Student: What is the target, and where is the site?

Tutor: It is a DUF4412 domain-containing protein from Devosia, possibly just one domain of it. The site is a methionine-rich surface formed by strands and neighbouring helices. Any effect on binding we discuss, however believable, is computed rather than measured, as are the structures.

Student: Here is the target sequence: MRIATLAALSAIAFTAPAQADCLADLKSVLTGSLTGGPYVMELVSDDMTMTAEVVPPASIHATTHIGGATQEMTVHDGKAWMQMGGAWTAMPDSMAAQMTAGISGAAGMIDQVAGAECLGSQNFEGKDYLAFKYDFAMAGVESSSTLYADPATKLPLLILGTSTAAGKTTATRATYRYDPSVTVSAPM

And here is the starting 63-residue minibinder: MTFIEFVEKKFPEVKELHPEAYEEMKALGEDSDKFLAENGATDENKERLFMVLFFVYRFSRAI

A model of the two together, with the target as the first chain:
Amino acid sequence: MRIATLAALSAIAFTAPAQADCLADLKSVLTGSLTGGPYVMELVSDDMTMTAEVVPPASIHATTHIGGATQEMTVHDGKAWMQMGGAWTAMPDSMAAQMTAGISGAAGMIDQVAGAECLGSQNFEGKDYLAFKYDFAMAGVESSSTLYADPATKLPLLILGTSTAAGKTTATRATYRYDPSVTVSAPM
Amino acid sequence: MTFIEFVEKKFPEVKELHPEAYEEMKALGEDSDKFLAENGATDENKERLFMVLFFVYRFSRAI
Repeated sequence: MRIATLAALSAIAFTAPAQADCLADLKSVLTGSLTGGPYVMELVSDDMTMTAEVVPPASIHATTHIGGATQEMTVHDGKAWMQMGGAWTAMPDSMAAQMTAGISGAAGMIDQVAGAECLGSQNFEGKDYLAFKYDFAMAGVESSSTLYADPATKLPLLILGTSTAAGKTTATRATYRYDPSVTVSAPM
Repeated sequence: MTFIEFVEKKFPEVKELHPEAYEEMKALGEDSDKFLAENGATDENKERLFMVLFFVYRFSRAI
């Protein structure tokens, strides 16, 4: 019953006026993650977990866990560092520029979102969210995403992504916790 | 192993579905391969270093 009701509401969202309103609402939610302040993101994919402390627009401290081992990277103030052999090592300016441009270019990626569906209020894992499905029209990393936002703040809390190539589907789960005490600094 | 070889083996969907991202990762790979070699990356830890590079890069495109 719950799924059938939500599917009916999703079908209504495909009309031209509803699609325009829905796309604008989704872009507003995605923009909120760029302006909503510092946060911690946890990304899970296959046997990898990344925890990232993010200070928008272009500062990130990432720790990736693979098989019980960790690797750390920091991007901050147009510079980047990678931890190697227990010590922080500065990356060349060209690499730092590429990493900074990718992180700071998120606003441009929001403009490329095209296939929005508004699912409205959804209960997922025992919690109520404002939910969206969307695709990127131009080759992003994920082919399809379901976004669950806080109904009160309109900030993303959970994004489930999928990508299918060569008959194989890859799934990701990203969670977000907004925390104004999060900071990112040069590690050396 | 090079960064772009790592991407092709672990994330074959990038080249097939996302050719613009793939070309950007090739360019990043040229600098990253040199950086890792110059700073003593081993075969053992290189895949983990490539993984953190890939996902920090990918994070900005996955919103």

Each variant is compared with the reference, the best design so far. What do the binder substitutions E13K, H18Y and F55H do?

Tutor: Predicted binding is essentially unchanged, so the reference stays. Binder His18 loses its hydrogen bond to target Gly140, and position 55 leaves target Leu43, Met48 and Met50. None of the new side chains finds a steady partner, and the binder moves. The contacts don't explain why this costs so little.

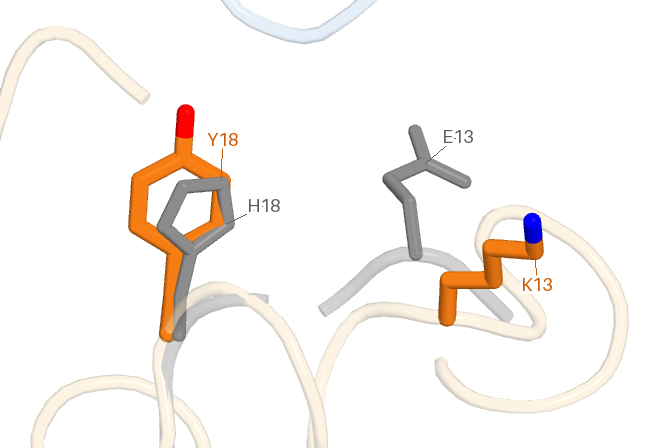
H18Y and E13K, with no target residue close enough to draw; in close-ups, old side chains are gray, new ones orange and target residues blue. Dashes in these pictures mark polar contacts in a single prediction; a bond that most other predictions lack is treated as absent in the text.

Student: What about E24T, L36A and R58D?

Tutor: They are predicted to weaken binding. Binder Arg58 forms a salt bridge with target Glu142, whereas aspartate reverses the charge and hydrogen-bonds to the backbone of target Ala139 and Gly140. Ala36 loses leucine's contact with target Met84, and Thr24 has no steady partner. The lost charge pair and hydrophobic contact may both matter.

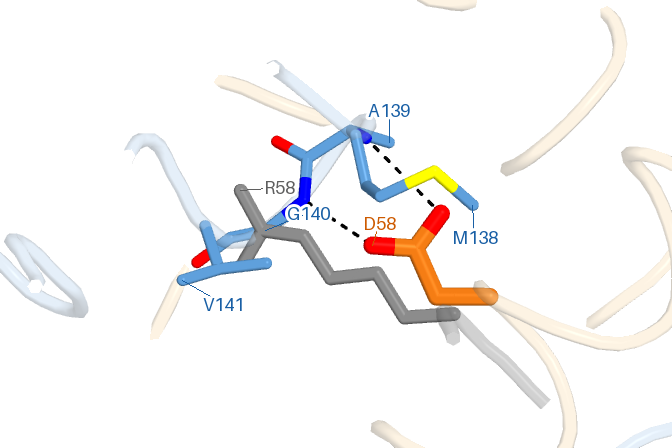
R58D with target Met138, Ala139, Gly140 and Val141.

Student: And A27L with N39G?

Tutor: That pair is predicted to weaken binding greatly. Binder Asn39 rests against target Met84 and Thr89, while glycine only grazes Met84, and Leu27 makes no lasting contact. Binder Leu36 and Leu49 also lose Met84. Glycine may loosen the third helix, though its effect isn't isolated.

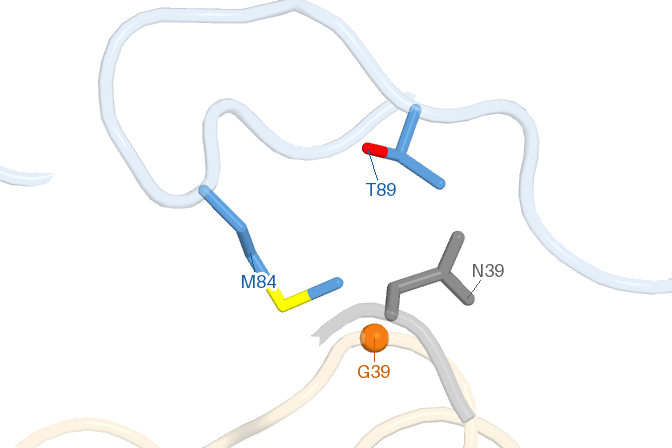
N39G with target Met84 and Thr89.

Student: How do F59E and I63R fare?

Tutor: They are expected to weaken binding. Binder Phe59 sits among target Tyr39, Met41, Val54 and Ile60, and binder Ile63 meets target Leu30 and Ala106. The variant docks differently, with Glu59 by target Gly102 and Met109 and Arg63 unpartnered. Burying charges among those hydrophobic side chains is probably too costly.

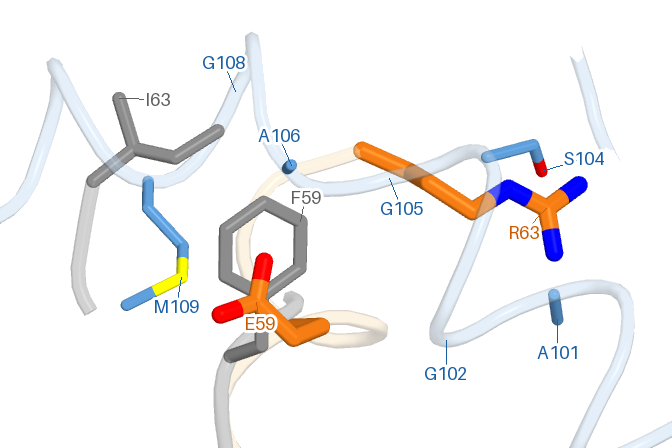
F59E and I63R with target residues including Gly102, Ala106 and Met109.

Student: What happens with N39I and M51L?

Tutor: The pair is predicted to weaken binding. Binder position 39 loses target Thr89 and keeps little of Met84, while Leu51 only brushes target Ile66, which methionine contacts well. Binder Phe35 also slips off target Met82 and Met84. These branched side chains may fit less well, hydrophobic though they are.

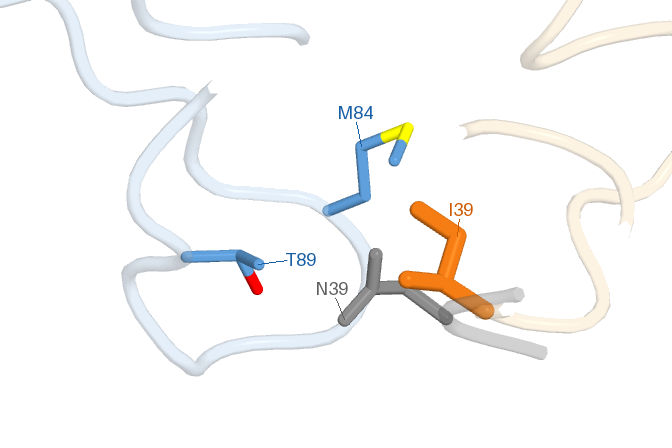
N39I with target Met84 and Thr89.

Student: And S60W with A62E?

Tutor: Together they are predicted to weaken binding sharply. Binder Ser60 hydrogen-bonds to the backbone of target Gly102 and touches Ile103. Tryptophan keeps neither interaction, although Glu62, in the binder's terminal loop, reaches target Met138. The binder is displaced, perhaps because a large ring cannot sit so close to the target's helix.

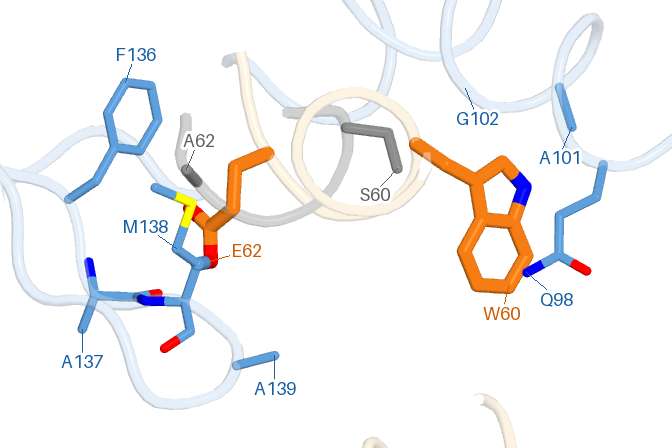
S60W and A62E with target residues including Gly102, Phe136 and Met138.

Student: What does A27L do alongside R61K?

Tutor: This variant is expected to weaken binding a great deal. Binder Arg61 lies against target Met109, but neither Lys61 nor Leu27 holds a contact, and the binder adopts another orientation. Keeping the positive charge evidently isn't enough. Both variants with A27L fare badly, so it is suspect, but it never appears alone.

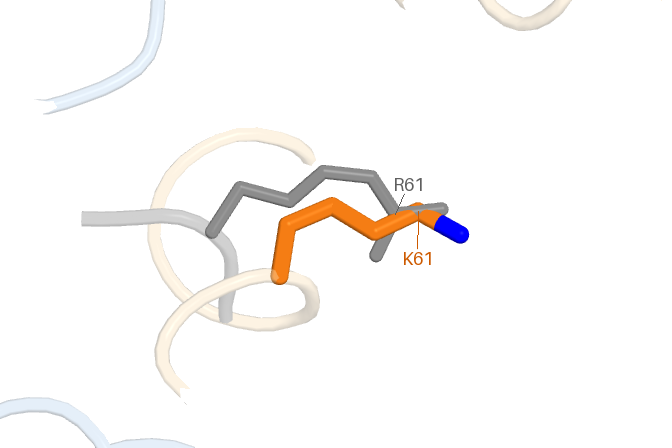
R61K, with no target residue near enough to draw.

Student: What about L28I and D31M?

Tutor: They are predicted to weaken binding severely. In the third helix, binder Ile28 keeps target Gln98 and Met99 but loses Met95 and a backbone hydrogen bond to Gln98. Binder Met31 still touches target Ser94 and Gln98, but without aspartate's hydrogen bonds to them. This partly polar edge may suit a polar neighbour better.

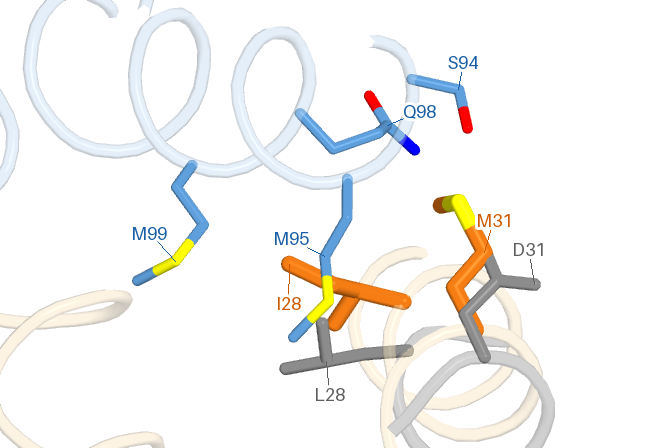
D31M and L28I with target Ser94, Met95, Gln98 and Met99.

Student: And E20W with R61M?

Tutor: These are predicted to strengthen binding, and the variant becomes the reference. Binder Met61 keeps arginine's contact with target Met109 without bringing a charge, which plausibly suits that hydrophobic partner. Trp20 only skims target Met109 and Gln112, much as glutamate skims Met138. Elsewhere, binder Leu17 gains target Met138 and binder His18 gains Met109. Neither substitution can take the credit alone.

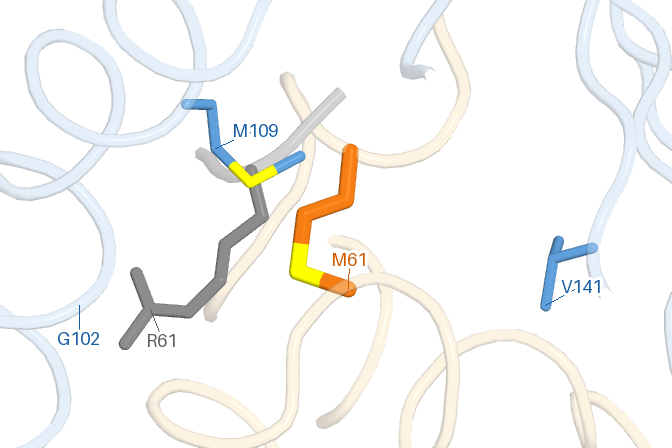
R61M with target Gly102, Met109 and Val141.

Student: What do D31N and L53V do on that background?

Tutor: They are expected to strengthen binding further, so both carry forward. Binder Asn31 hydrogen-bonds to target Gln98, a bond Asp31 lacks in the previous reference. In the fourth helix, binder Val53 keeps only target Met73, giving up leucine's contacts with Met82, Met95 and Met99. The smaller residue may let the binder settle differently, since binder Pro12 and Glu13 gain target Ala165 and Ser163.

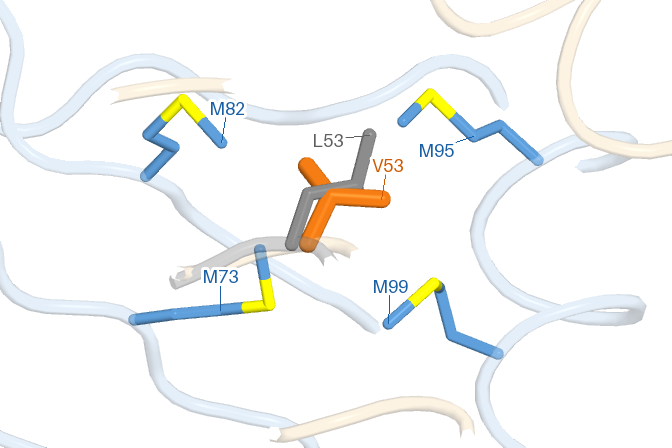
L53V with target Met73, Met82, Met95 and Met99.

Student: How about L28F, R48Q and V52Q?

Tutor: The trio is predicted to weaken binding substantially. Binder Phe28 keeps leucine's partners. Gln48 trades arginine's contacts with target Ile66 and Ala69 for a hydrogen bond to Gln71, and Gln52 loses target Thr64. Placing a polar amide against target Met73, where valine sits, may be part of the cost.

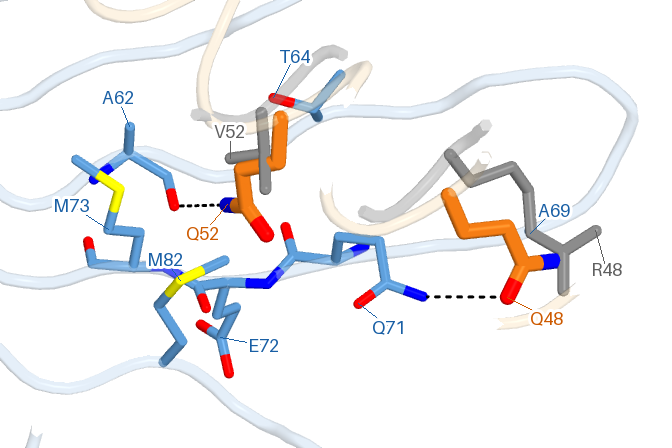
V52Q and R48Q with target residues including Thr64, Gln71 and Met73.

Student: And N31E with V53F?

Tutor: They are predicted to weaken binding markedly. Yet binder Glu31 hydrogen-bonds to target Ser94 and Gln98, and Phe53 extends from target Met73 to Met82, Met91 and Met95. Binder Ser32 and Phe35 lose target Met95 and Met82 respectively, so the ring may crowd its neighbours. More contacts need not mean a better fit.

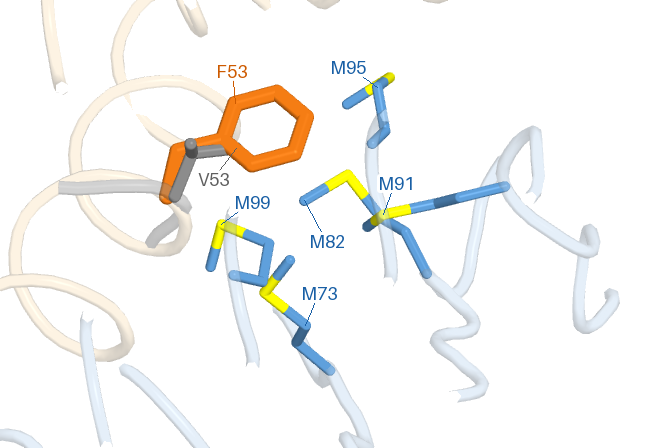
V53F with target Met73, Met82, Met91, Met95 and Met99.

Student: What comes of F59Y and I63M?

Tutor: This pair is expected to weaken binding drastically, and no reliable bound arrangement emerges. In the reference, binder Phe59 fills a pocket including target Tyr39, Met41 and Val54, while binder Ile63 touches target Leu30. Tyrosine's hydroxyl may be hard to bury there, but the uncertain structure cannot confirm that.

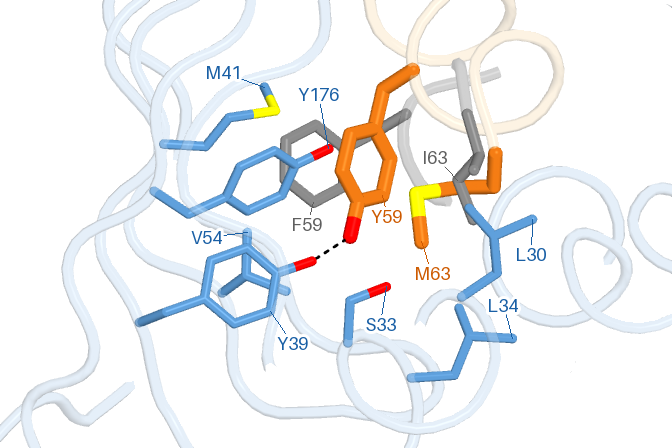
F59Y and I63M with target residues including Leu30, Tyr39, Met41 and Val54.

Student: And L36V with R48H?

Tutor: They are predicted to weaken binding heavily, leaving the binder's placement uncertain. In the reference, binder Leu36 lightly touches target Met82 and Met84, and Arg48 lies along target Ile66 and Ala69. Histidine has less reach and valine favors helices less than leucine, but both explanations are tentative.

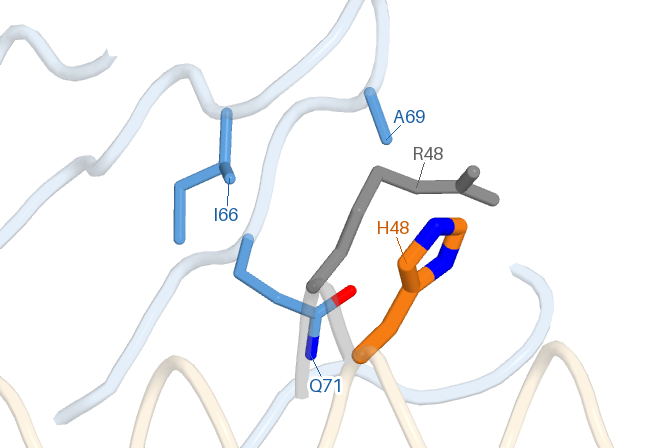
R48H with target Ile66, Ala69 and Gln71.

Student: What about N31E, V53L and F55H?

Tutor: The combination is predicted to strengthen binding and becomes the reference. Binder His55 gives up target Leu43 and Met48, keeps Met50, reaches Ala62 and Met73, and hydrogen-bonds to Thr64. Its polar ring may suit a hydroxyl among hydrophobic residues. The restored Leu53 moves from target Met73 to Met95 and Met99, while Glu31 lacks asparagine's bond to target Gln98. As the binder resettles, its His18 bonds to target Asp47. F55H and N31E each appear earlier without a gain, so context seems to matter.

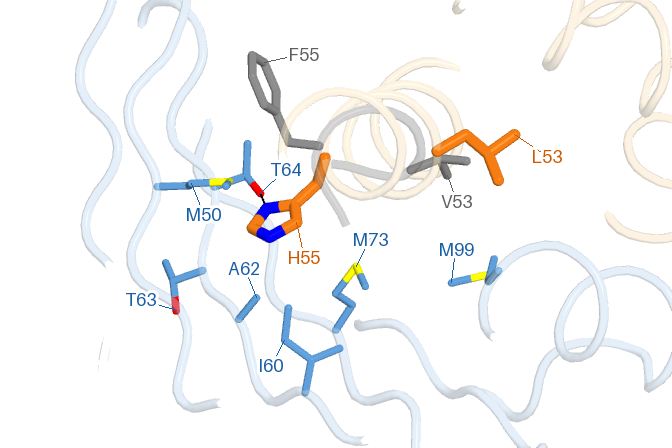
F55H and V53L with target residues including Met50, Thr64, Met73 and Met99.

Student: How do L17P and V56M fare?

Tutor: They are predicted to weaken binding by a wide margin. Binder Pro17 still touches target Lys168, but proline may distort the second helix, and neighbouring His18 loses target Asp47. Binder Met56 keeps target Met73 and Met99 and swaps Gly102 for Ile103. Its extra length may disturb binder Phe54, which loses target Met48 and Ile66.

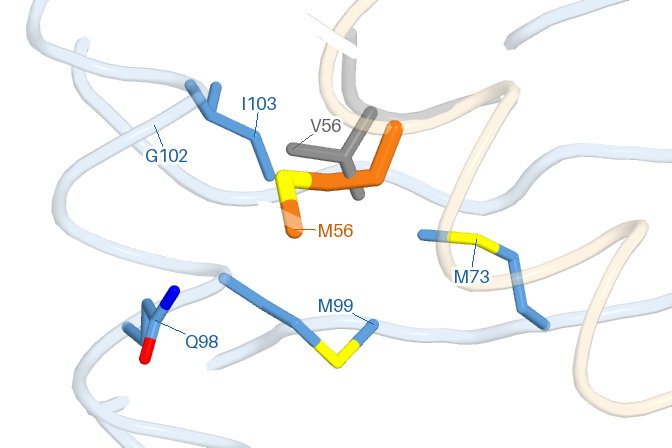
V56M with target Met73, Gln98, Met99, Gly102 and Ile103.

Student: Which design is best overall?

Tutor: The one with E20W, D31E, F55H and R61M relative to the start. Its modelled interface is confident, and it is predicted to bind far more strongly than the starting design.

Its sequence is: MTFIEFVEKKFPEVKELHPWAYEEMKALGEESDKFLAENGATDENKERLFMVLFHVYRFSMAI

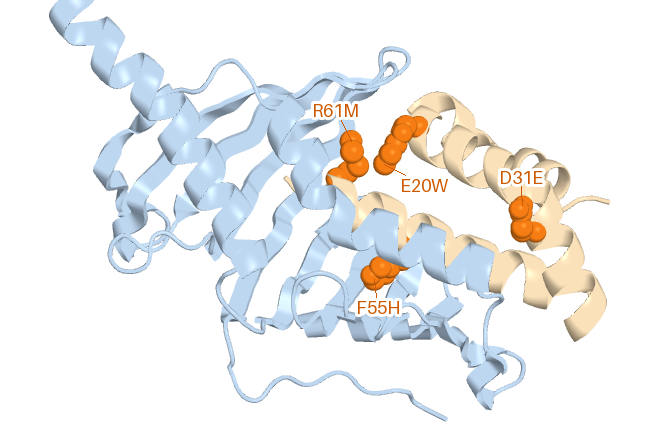
The final complex, with the target pale blue, the binder pale orange and side chains that differ from the start as orange spheres.

Student: So what does this target want from a binder?

Tutor: The predictions favor a closely fitted hydrophobic face, mainly on the fourth helix. Binder Leu49, Val52, Leu53 and Val56 cover the target's methionines, helped by Phe35 from the third helix, with valine also workable at 53. Binder Met51 meets target Ile66, Phe59 fills the pocket by target Met41 and Val54, and Trp20, Met61 and Ile63 gather around target Met109.

Polar groups are favored where they have partners: binder His55 with target Thr64, binder His18 and Arg58 with target Asp47, and binder Arg48 with the backbone of target Thr70.

The predictions argue against charge or a hydroxyl at binder position 59, extra bulk at 27, 53, 56 or 60, glycine at 39 and proline at 17. Each of these comes with other substitutions, so the warnings remain inferences.